Computed effects of mutations in a nanobody against a carrier domain-containing protein

The target is a carrier domain-containing protein from Hyphomicrobiales, and the binder is a nanobody; each chain is numbered sequentially as shown.

Target sequence: MQQAEVQQAGASTGAAVEAGVADVVRRIAAQHDVRTEIGPNDSLVDCGMTSMAMVDLMLAIEAAFDVTIPQRELTPTNFQSIASLSALVARL

Starting binder sequence: QVQLQESGGGLVQAGGSLRLTCALSEREESIRAMGWFRQPPGKEREFVASLSVSGDTAHYTDSVKGRFTISRDNAENTLYLQMNSLKTEDTAVYYCAALMRDDGVPLFFGLYWGQGTQVTVSS

A model of the two together, with the target as the first chain:
């Protein structure tokens, strides 16, 4: 299974970050009994991510990318999907 | 403002059991979800278990499935983590977390943590 947006060589910076964010999201989803078949624009809440799964995801993203997400950026919009979360990570 | 207090930590030999308790200071109507996280020595805080507000649905990180059980006593406003078959890898400070409902405000503003309770599993 290969998505065009997870291509490593010659890809834009956004594609590399999105691949990493997708990996984290899918790992967290599996731990919380959510289906891991999650597209880049799928709403994470609509996929079944619970409130505690979203807390877990926040911490996992900070660890994986060695970033601290400012409190003002912890918004439903930024955590809506793999794509929106990737855009957040890219600008940190 | 919600305050959470963990208890039940301590030193235990591998294979042993502990029961962690988290007492909440507030009435439950404002709580969206509750869970347990842990911070092993020199590592980041990681998810252990969570429980829906109804108490009917629990989730566990893979390394604790079958060994740990999360539960809640709504009458006592208390969350529990029963930890069986403990391993040295379970050594960590364990934190209770509660997420309050928060209409229309930024995500996680209603996230509260306890002070933590140390669990040490010796071989």
């Amino acid at each position: 299974m290969q998505q065009a947006e997870v291509q490593q060589a010659g890809a834009s910076t956004g594609a590399a970050v999105e691949a990493g964010v997708a990996d984290v999201v899918r790992r967290i989803a599996a731990q919380h009994d959510v289906r891991t078949e999650i597209g880049p624009n799928d709403s994470l809440v609509d996929c079944g991510m619970t409130s505690m799964a979203m807390v877990d995801l926040m911490l996992a993203i900070e660890a994986a990318f060695d970033v601290t997400i400012p409190q003002r950026e912890l918004t439903p919009t930024n955590f809506q999907s793999i794509a929106s979360l990737s855009a957040l990570v890219a600008r940190l | 403002q919600v305050q959470l207090q963990e208890s039940g930590g301590g030193l235990v030999q591998a294979g042993g059991s502990l029961r962690l308790t988290c007492a909440l200071s507030e009435r439950e109507e404002s709580i969206r979800a509750m869970g347990w996280f842990r911070q092993p020595p020199g590592k980041e805080r990681e998810f252990v278990a969570s429980l829906s507000v109804s108490g009917d649905t629990a989730h566990y990180t893979d390394s604790v499935k079958g060994r740990f059980t999360i539960s809640r006593d709504n009458a006592e406003n208390t969350l529990y983590l029963q930890m069986n078959s403990l391993k040295t890898e379970d050594t960590a400070v364990y934190y209770c977390a509660a997420l309050m409902r928060d209409d229309g405000v930024p995500l996680f503003f209603g996230l509260y943590w306890g002070q933590g309770t140390q669990v040490t599993v010796s071989s």

Nothing here is measured: the structures are computed, and each reported effect rests on how a structure prediction model scores the interface.

The starting design is the first template. Pro106→Val changes a CDR3 residue that makes only marginal contact with the target's Leu74. With the mutation installed, the binder is predicted to prove an equivalent binder, and the template stays as it is. Val106 makes the same marginal contact with Leu74, so exchanging one small nonpolar side chain for another probably matters little at this edge.

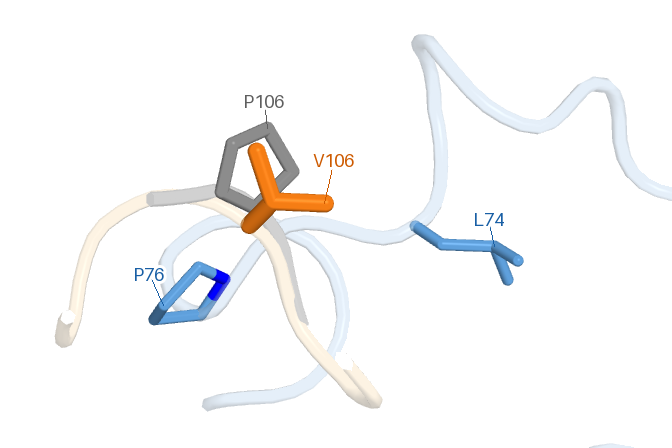
Pro106→Val near the target's Leu74 and Pro76, with the old side chain gray, the new one orange and the target's residues blue. Throughout, dashed lines are the polar contacts of just the one model drawn; only those that persist from model to model count as bonds in the text.

Leu107→Pro alters the next CDR3 residue, which shares a backbone-to-backbone hydrogen bond with the target's Leu74 and lies against Thr75 and Phe79. After this mutation, the binder is predicted to hold on to the target more loosely than the template does, and the template is kept. The binder shifts on the target: Pro107 now meets Gln71, and the neighboring Phe108 loses Met54, Val55 and Met58. Proline's rigidity may force the loop into this less favorable arrangement.

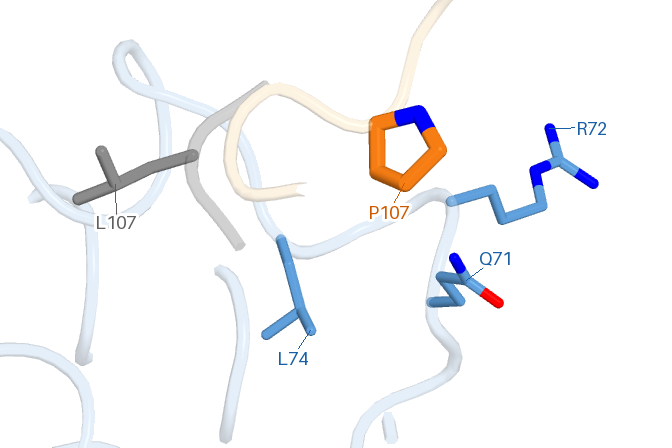
Leu107→Pro near the target's Gln71, Arg72 and Leu74, with the old binder laid onto the new pose.

Leu99→Pro sits in CDR3, where the leucine rests on the target's Ser51. Once the mutation is made, the interaction with the target is predicted to be preserved as in the template, which remains in place. Pro99 touches both Ser51 and Met52. Elsewhere, Phe109 gains Leu74 and Pro76, while Leu107 loses its backbone hydrogen bond to Leu74. The gains may offset the losses, with a nonpolar residue still at position 99.

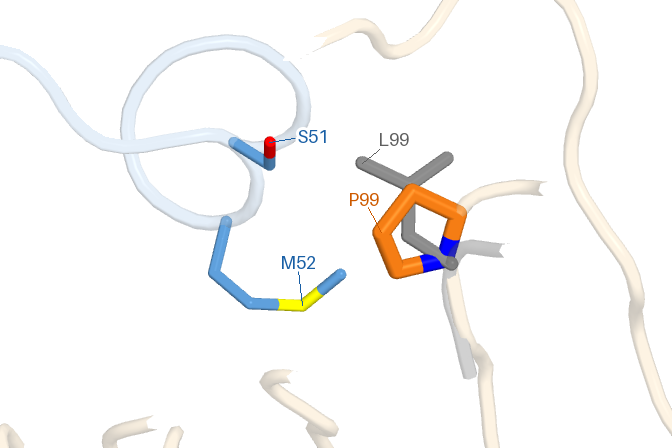
Leu99→Pro near the target's Ser51 and Met52.

The next variant combines Glu29→Pro and Met34→Leu in CDR1 with Val105→Asp in CDR3. In the template, Glu29 has no lasting contact with the target, Met34 grazes Met52, and Val105 grazes Pro76. Consider the three together, which are predicted to worsen binding greatly; none is carried forward. The model finds no placement it trusts, so no new contacts can be read. A charged aspartate beside nonpolar Pro76 is one possible cause, but the mutations are not separated.

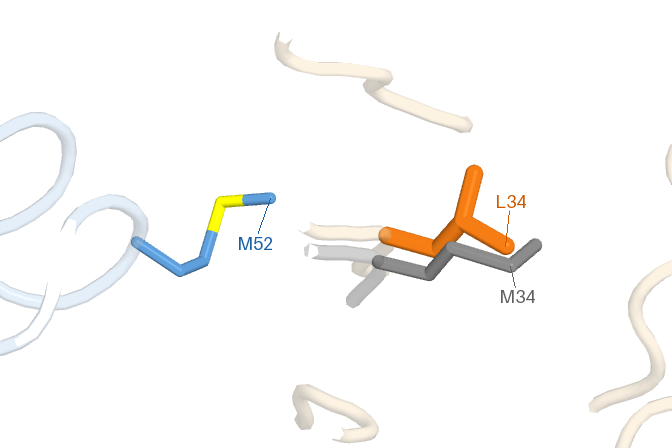
Met34→Leu near the target's Met52.

Gly35→Asp adds a charged side chain in CDR1, where the glycine lies at the margin of the target's Met52. The predicted effect of this mutation on binding, judged against the template, is a large reduction, and the glycine is retained. The modelled complex is too uncertain to supply contacts. Aspartate is both larger than glycine and charged, and either property may be unwelcome beside Met52.

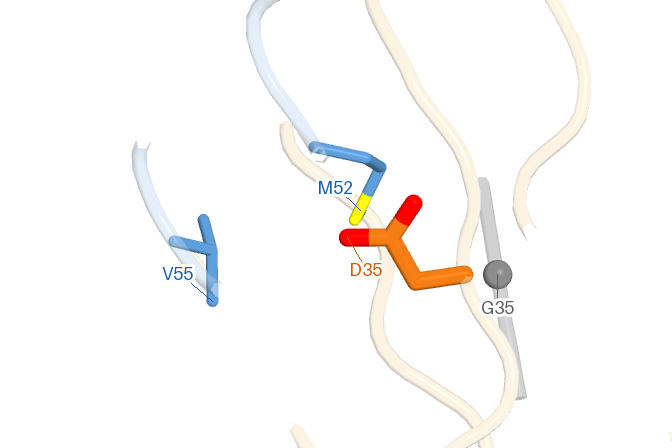
Gly35→Asp near the target's Met52 and Val55, with the variant laid onto the earlier design's pose.

Another triple variant joins Gly35→Glu in CDR1, Ser50→Arg in CDR2 and Phe108→Arg in CDR3. Gly35 and Ser50 both adjoin the target's Met52, while Phe108 is surrounded by Met54, Val55, Met58, Leu74 and Phe79. With all three installed, the binder is predicted to prove a far inferior binder, and the template stands. Again there is no reliable arrangement to inspect. Three large, charged side chains probably suit this largely nonpolar surface badly, though their separate effects are unknown.

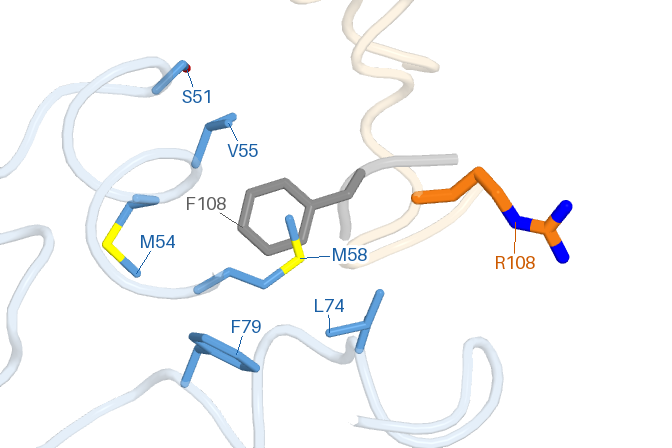
Phe108→Arg near the target's Ser51, Met54, Val55, Met58, Leu74 and Phe79, with the variant laid onto the earlier design's pose.

Leu99→Phe, Pro106→Val and Phe109→Leu are all in CDR3. Their original residues meet Ser51, skim Leu74 and skim Gln71, respectively. After these mutations, the binder is predicted to hold on to the target about as tightly as the template does, so the template does not change. Phe99 reaches Val55 as well as Ser51, Val106 stays at the edge of Leu74 and Pro76, and Leu109 has no lasting contact. All three replacements remain nonpolar, which may explain the small net effect.

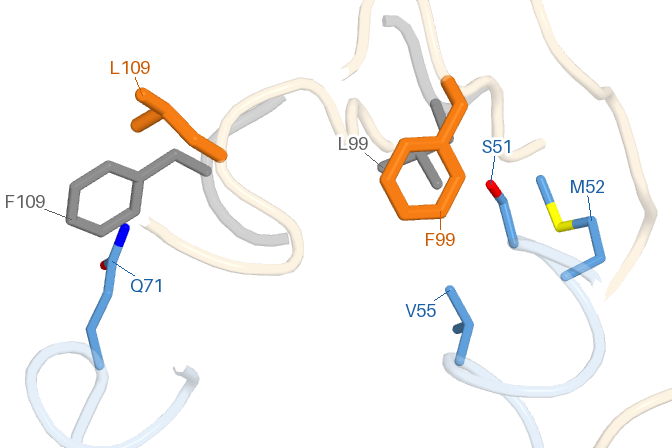
Leu99→Phe and Phe109→Leu near the target's Ser51, Met52, Val55 and Gln71.

Leu107→Glu returns to the CDR3 leucine that bonds through its backbone to Leu74 and covers Thr75 and Phe79. Once the mutation is made, the interaction with the target is predicted to be severely undermined, and Leu107 is kept. No dependable set of contacts emerges from the model. A negative charge is likely to be a poor replacement for a nonpolar side chain beside Phe79.

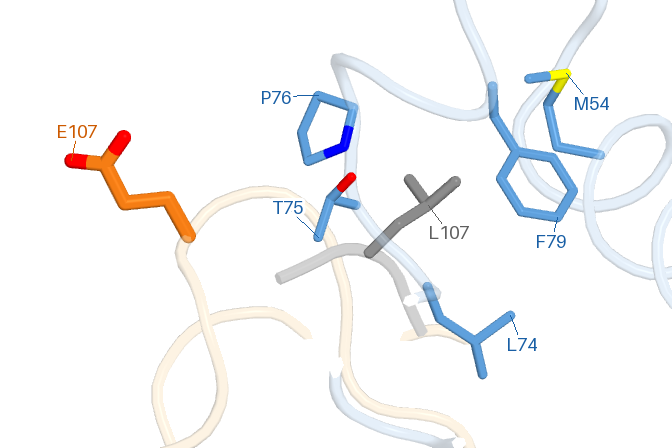
Leu107→Glu near the target's Met54, Leu74, Thr75, Pro76 and Phe79, with the variant laid onto the earlier design's pose.

Phe108→Ile replaces the CDR3 aromatic ring that meets Met54, Val55, Met58, Leu74 and Phe79. Consider this mutation, which is predicted to leave binding alone; the template retains phenylalanine. Ile108 instead touches Pro76, and the binder's His59 loses its hydrogen bonds to the target's His32 and Asp33. Only a new contact between Arg45 and Leu59 appears in return. The contacts alone do not explain why so much can be lost without a predicted penalty.

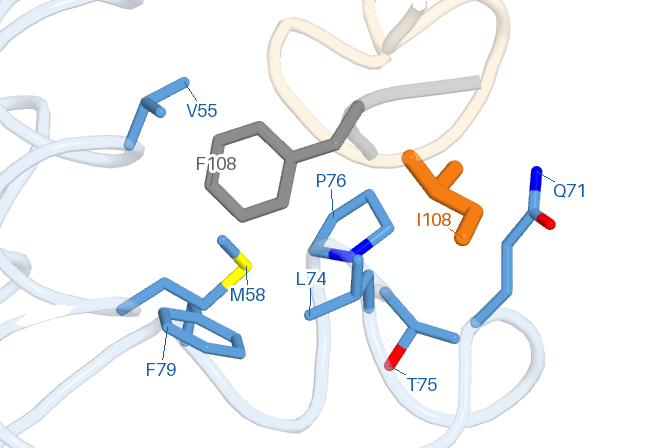
Phe108→Ile near the target's Val55, Met58, Gln71, Leu74, Thr75, Pro76 and Phe79.

Gly35→Leu tests a nonpolar side chain at the CDR1 glycine beside Met52. The predicted effect on binding, judged against the template, is a large reduction, and the mutation is discarded. The model offers no firm placement for the variant. Since leucine carries no charge, size is the likelier problem here.

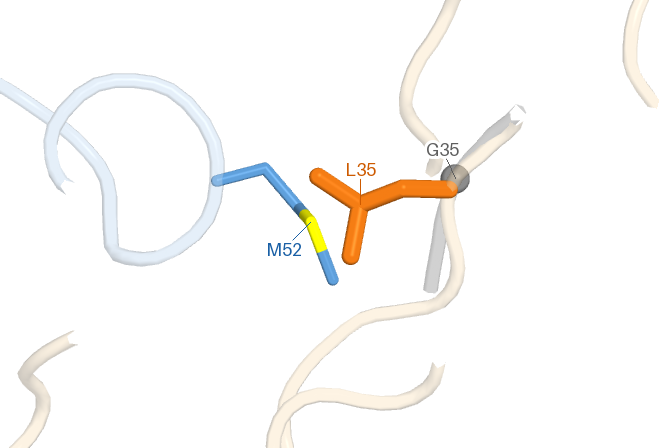
Gly35→Leu near the target's Met52.

Ser52→Glu changes a CDR2 residue that has no lasting contact with the target. With this mutation installed, the binder is predicted to prove a superior binder, and the variant becomes the new template. Glu52 now lies against the target's Thr50, although Phe37 gives up Val55 and His59 gives up Asp33. The longer, polar side chain may gain by reaching a polar part of the surface.

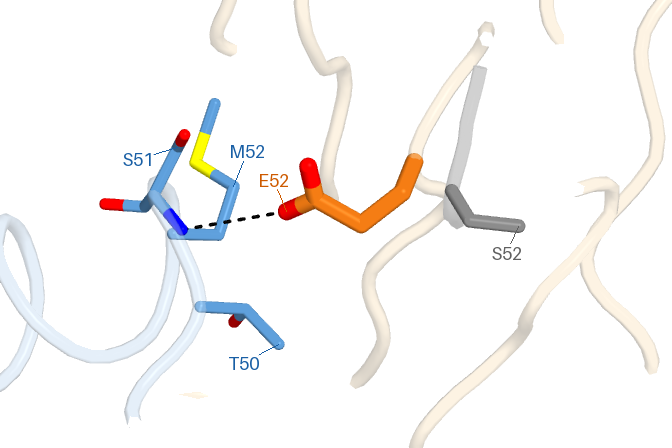
Ser52→Glu near the target's Thr50, Ser51 and Met52.

On this template, Met34→Leu in CDR1 is combined with Phe109→Trp and Gly110→Glu in CDR3. Met34 skims Met52, while Phe109 and Gly110 have no lasting contacts. After these mutations, the binder is predicted to hold on to the target about as tightly as the template does, and none is adopted. Trp109 covers Met54 and Pro76 and forms a backbone-to-backbone hydrogen bond with Leu74. Against this, His59 loses its hydrogen bonds to His32 and Asp33, and the binder's Asp62 comes near the like-charged Asp33. These opposing changes may cancel.

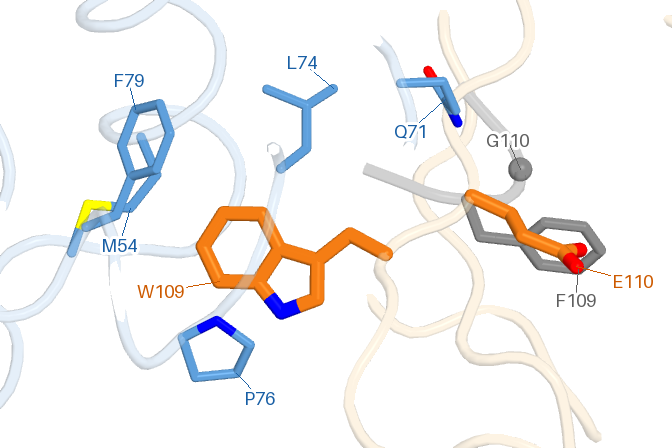
Phe109→Trp and Gly110→Glu near the target's Met54, Gln71, Leu74, Pro76 and Phe79.

Glu52→Thr shortens the CDR2 side chain that rests on Thr50. Once the mutation is made, the interaction with the target is predicted to be undermined, so the template keeps Glu52. Thr52 makes no lasting contact. Threonine is polar but shorter and uncharged, and it probably cannot replace what the glutamate supplies.

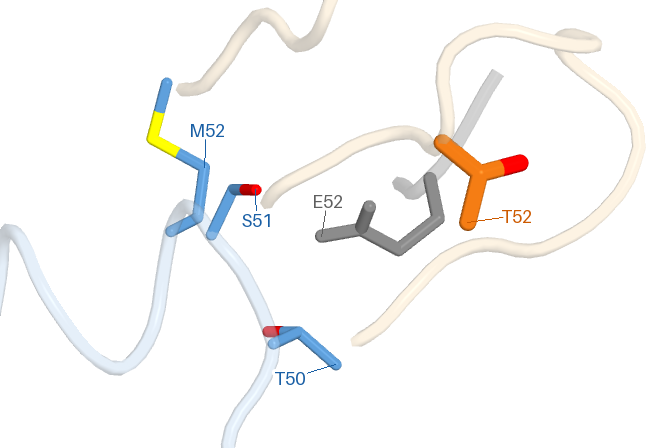
Glu52→Thr near the target's Thr50, Ser51 and Met52.

Gly55→Asp in CDR2 is joined by Phe109→Trp and Leu111→Val in CDR3. Gly55 and Phe109 have no lasting contacts, whereas Leu111 meets Val55. Consider this combination, which is predicted to worsen binding; the template is unchanged. Trp109 gains Leu74, Thr75 and Phe79, Val111 keeps Val55, and Asp55 touches nothing steadily. Meanwhile, Glu52 loses Thr50 and Phe108 loses Val55. Those losses may outweigh the tryptophan's contacts, but no single mutation can be blamed.

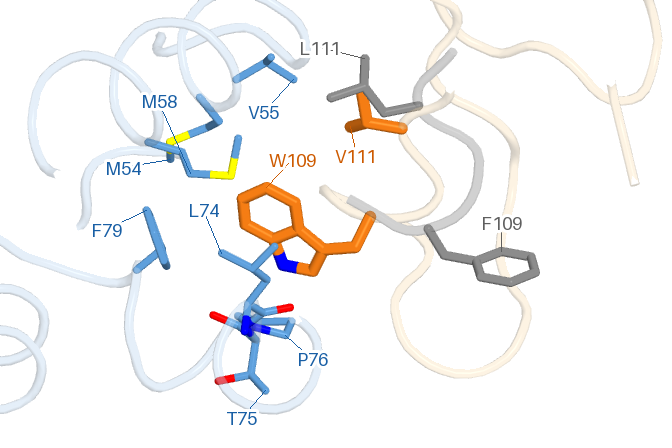
Phe109→Trp and Leu111→Val near the target's Met54, Val55, Met58, Leu74, Thr75, Pro76 and Phe79.

Leu107→Ala, Phe109→Trp and Gly110→Glu come together in CDR3. Leu107 has its backbone hydrogen bond to Leu74 and covers Leu74, Thr75 and Phe79; the other two residues lack steady contacts. The predicted effect on binding, judged against the template, is an improvement, and all three mutations enter the new template. Trp109 spreads over Met54, Leu74, Thr75, Pro76 and Phe79 and shares a backbone hydrogen bond with Leu74, while Ala107 only skims Thr75 and Pro76. The large aromatic ring may take over the role of Leu107, although the three effects are not isolated.

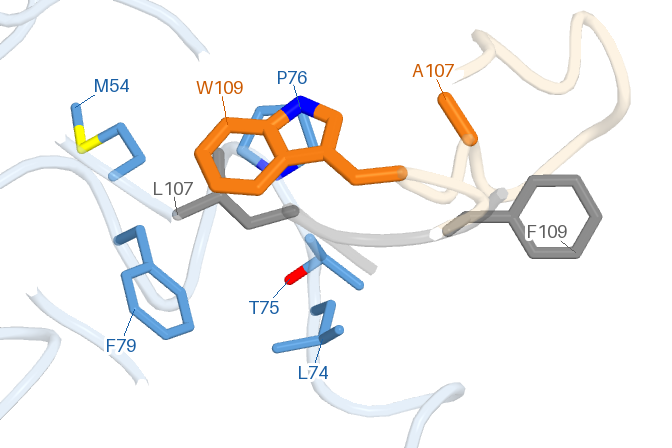
Phe109→Trp and Leu107→Ala near the target's Met54, Leu74, Thr75, Pro76 and Phe79, with the old binder laid onto the new pose.

Arg32→Leu in CDR1, Glu52→Ile in CDR2 and Ala107→Gly in CDR3 form the next variant. Arg32 skims Ser51, and Ala107 skims Thr75 and Pro76. Glu52 touches Thr50 and Ser51, and its side chain hydrogen-bonds to Ser51 and to the backbone of Ser51 and Met52. With the three installed, the binder is predicted to prove a far inferior binder, and the template remains. No trustworthy contacts are available. Isoleucine cannot make the glutamate's side-chain hydrogen bonds, a plausible contributor among three changes.

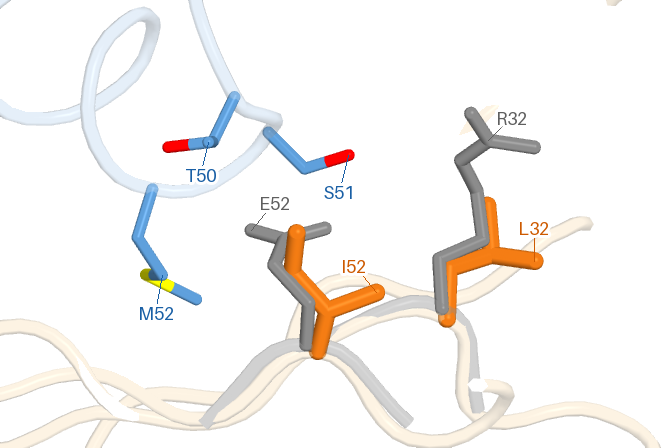
Glu52→Ile and Arg32→Leu near the target's Thr50, Ser51 and Met52, with the variant laid onto the earlier design's pose.

Ala33→Gly removes a small CDR1 side chain that rests on Met52. After this mutation, the binder is predicted to hold on to the target more tightly than the template does, and the variant becomes the template. Gly33 only brushes Ser51 and Met52, and a salt bridge between the binder's Lys65 and the target's Asp33 disappears. The listed contacts therefore do not explain the gain.

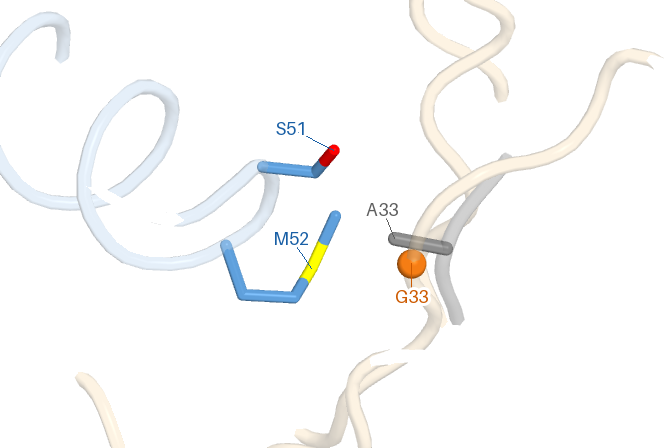
Ala33→Gly near the target's Ser51 and Met52.

Gly35→Ser places a small polar side chain at the CDR1 glycine that skims Met52. Once the mutation is made, the interaction with the target is predicted to be severely undermined, and glycine is retained. Ser35 does press against Met52, but the binder's Arg101 loses its hydrogen bond to Ser51. Even this modest increase in size may be too much at position 35.

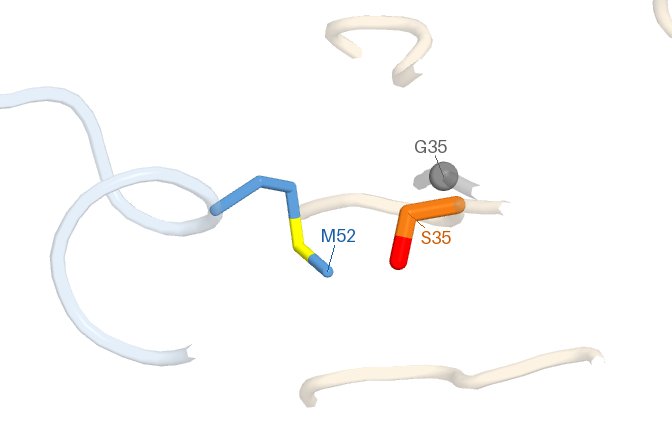
Gly35→Ser near the target's Met52.

Glu52→Thr is tried again, now on a template where Glu52 touches Thr50 and its side chain hydrogen-bonds to Ser51, including Ser51's backbone. Consider the mutation in this setting, which is predicted to worsen binding greatly; Glu52 stays. Thr52 has no lasting contact, the binder shifts, Arg101 loses its hydrogen bond to Ser51, and Trp109 leaves Thr75. Losing the longer, charged side chain probably costs more here because it also forms hydrogen bonds.

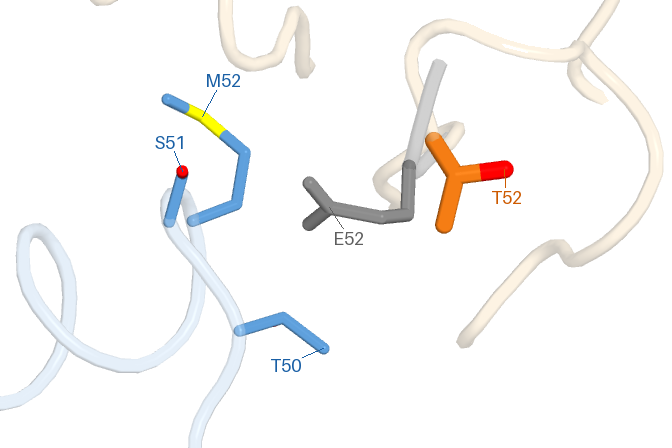
Glu52→Thr near the target's Thr50, Ser51 and Met52.

The overall best design is the variant completed by Ala33→Gly, which also carries Ser52→Glu, Leu107→Ala, Phe109→Trp and Gly110→Glu. It is predicted to be a far better binder than the starting design.

Final binder sequence: QVQLQESGGGLVQAGGSLRLTCALSEREESIRGMGWFRQPPGKEREFVASLEVSGDTAHYTDSVKGRFTISRDNAENTLYLQMNSLKTEDTAVYYCAALMRDDGVPAFWELYWGQGTQVTVSS

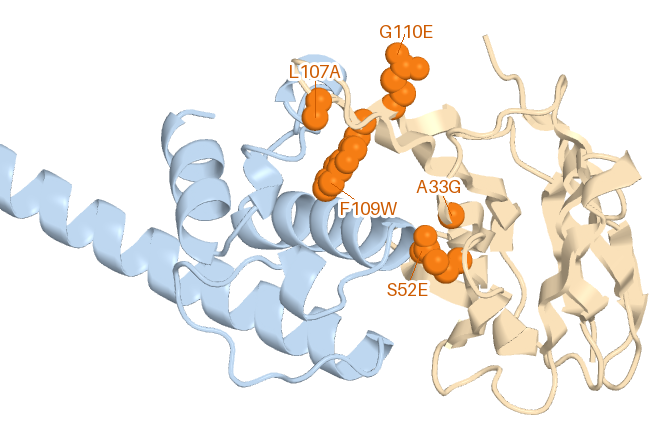
The whole final complex, with the target pale blue, the binder pale orange and the side chains that differ from the start shown as orange spheres.

The predictions favor a binder that combines a broad nonpolar contact with a few well-placed polar ones. In the final model, framework residues Phe37 and Trp113 cover Val55 and Leu59, and CDR3 residues Leu99 and Leu111 also meet Val55. Position 99 tolerates proline, and phenylalanine in a combination, so a nonpolar side chain appears to matter more there than one exact shape. Trp109 covers Met54, Leu74, Thr75, Pro76 and Phe79. A large aromatic residue looks useful at this position, but its benefit depends on its partners and is never tested alone.

Position 52 favors glutamate, which serves Thr50 and Ser51; threonine is predicted to be worse in both templates. Arg101 adds a hydrogen bond to Ser51, and His59 bonds through its side chain to the backbone of His32. Position 35 should stay glycine, since aspartate, leucine and serine each bring a large predicted loss. Position 33 favors glycine over alanine, for reasons the contacts leave open. At position 107, proline and glutamate are best avoided, while alanine is acceptable alongside Trp109 and Glu110. Position 108 accepts isoleucine in the starting design, while arginine there appears only in a failing combination, so charge at that site remains a doubtful choice rather than a proven fault.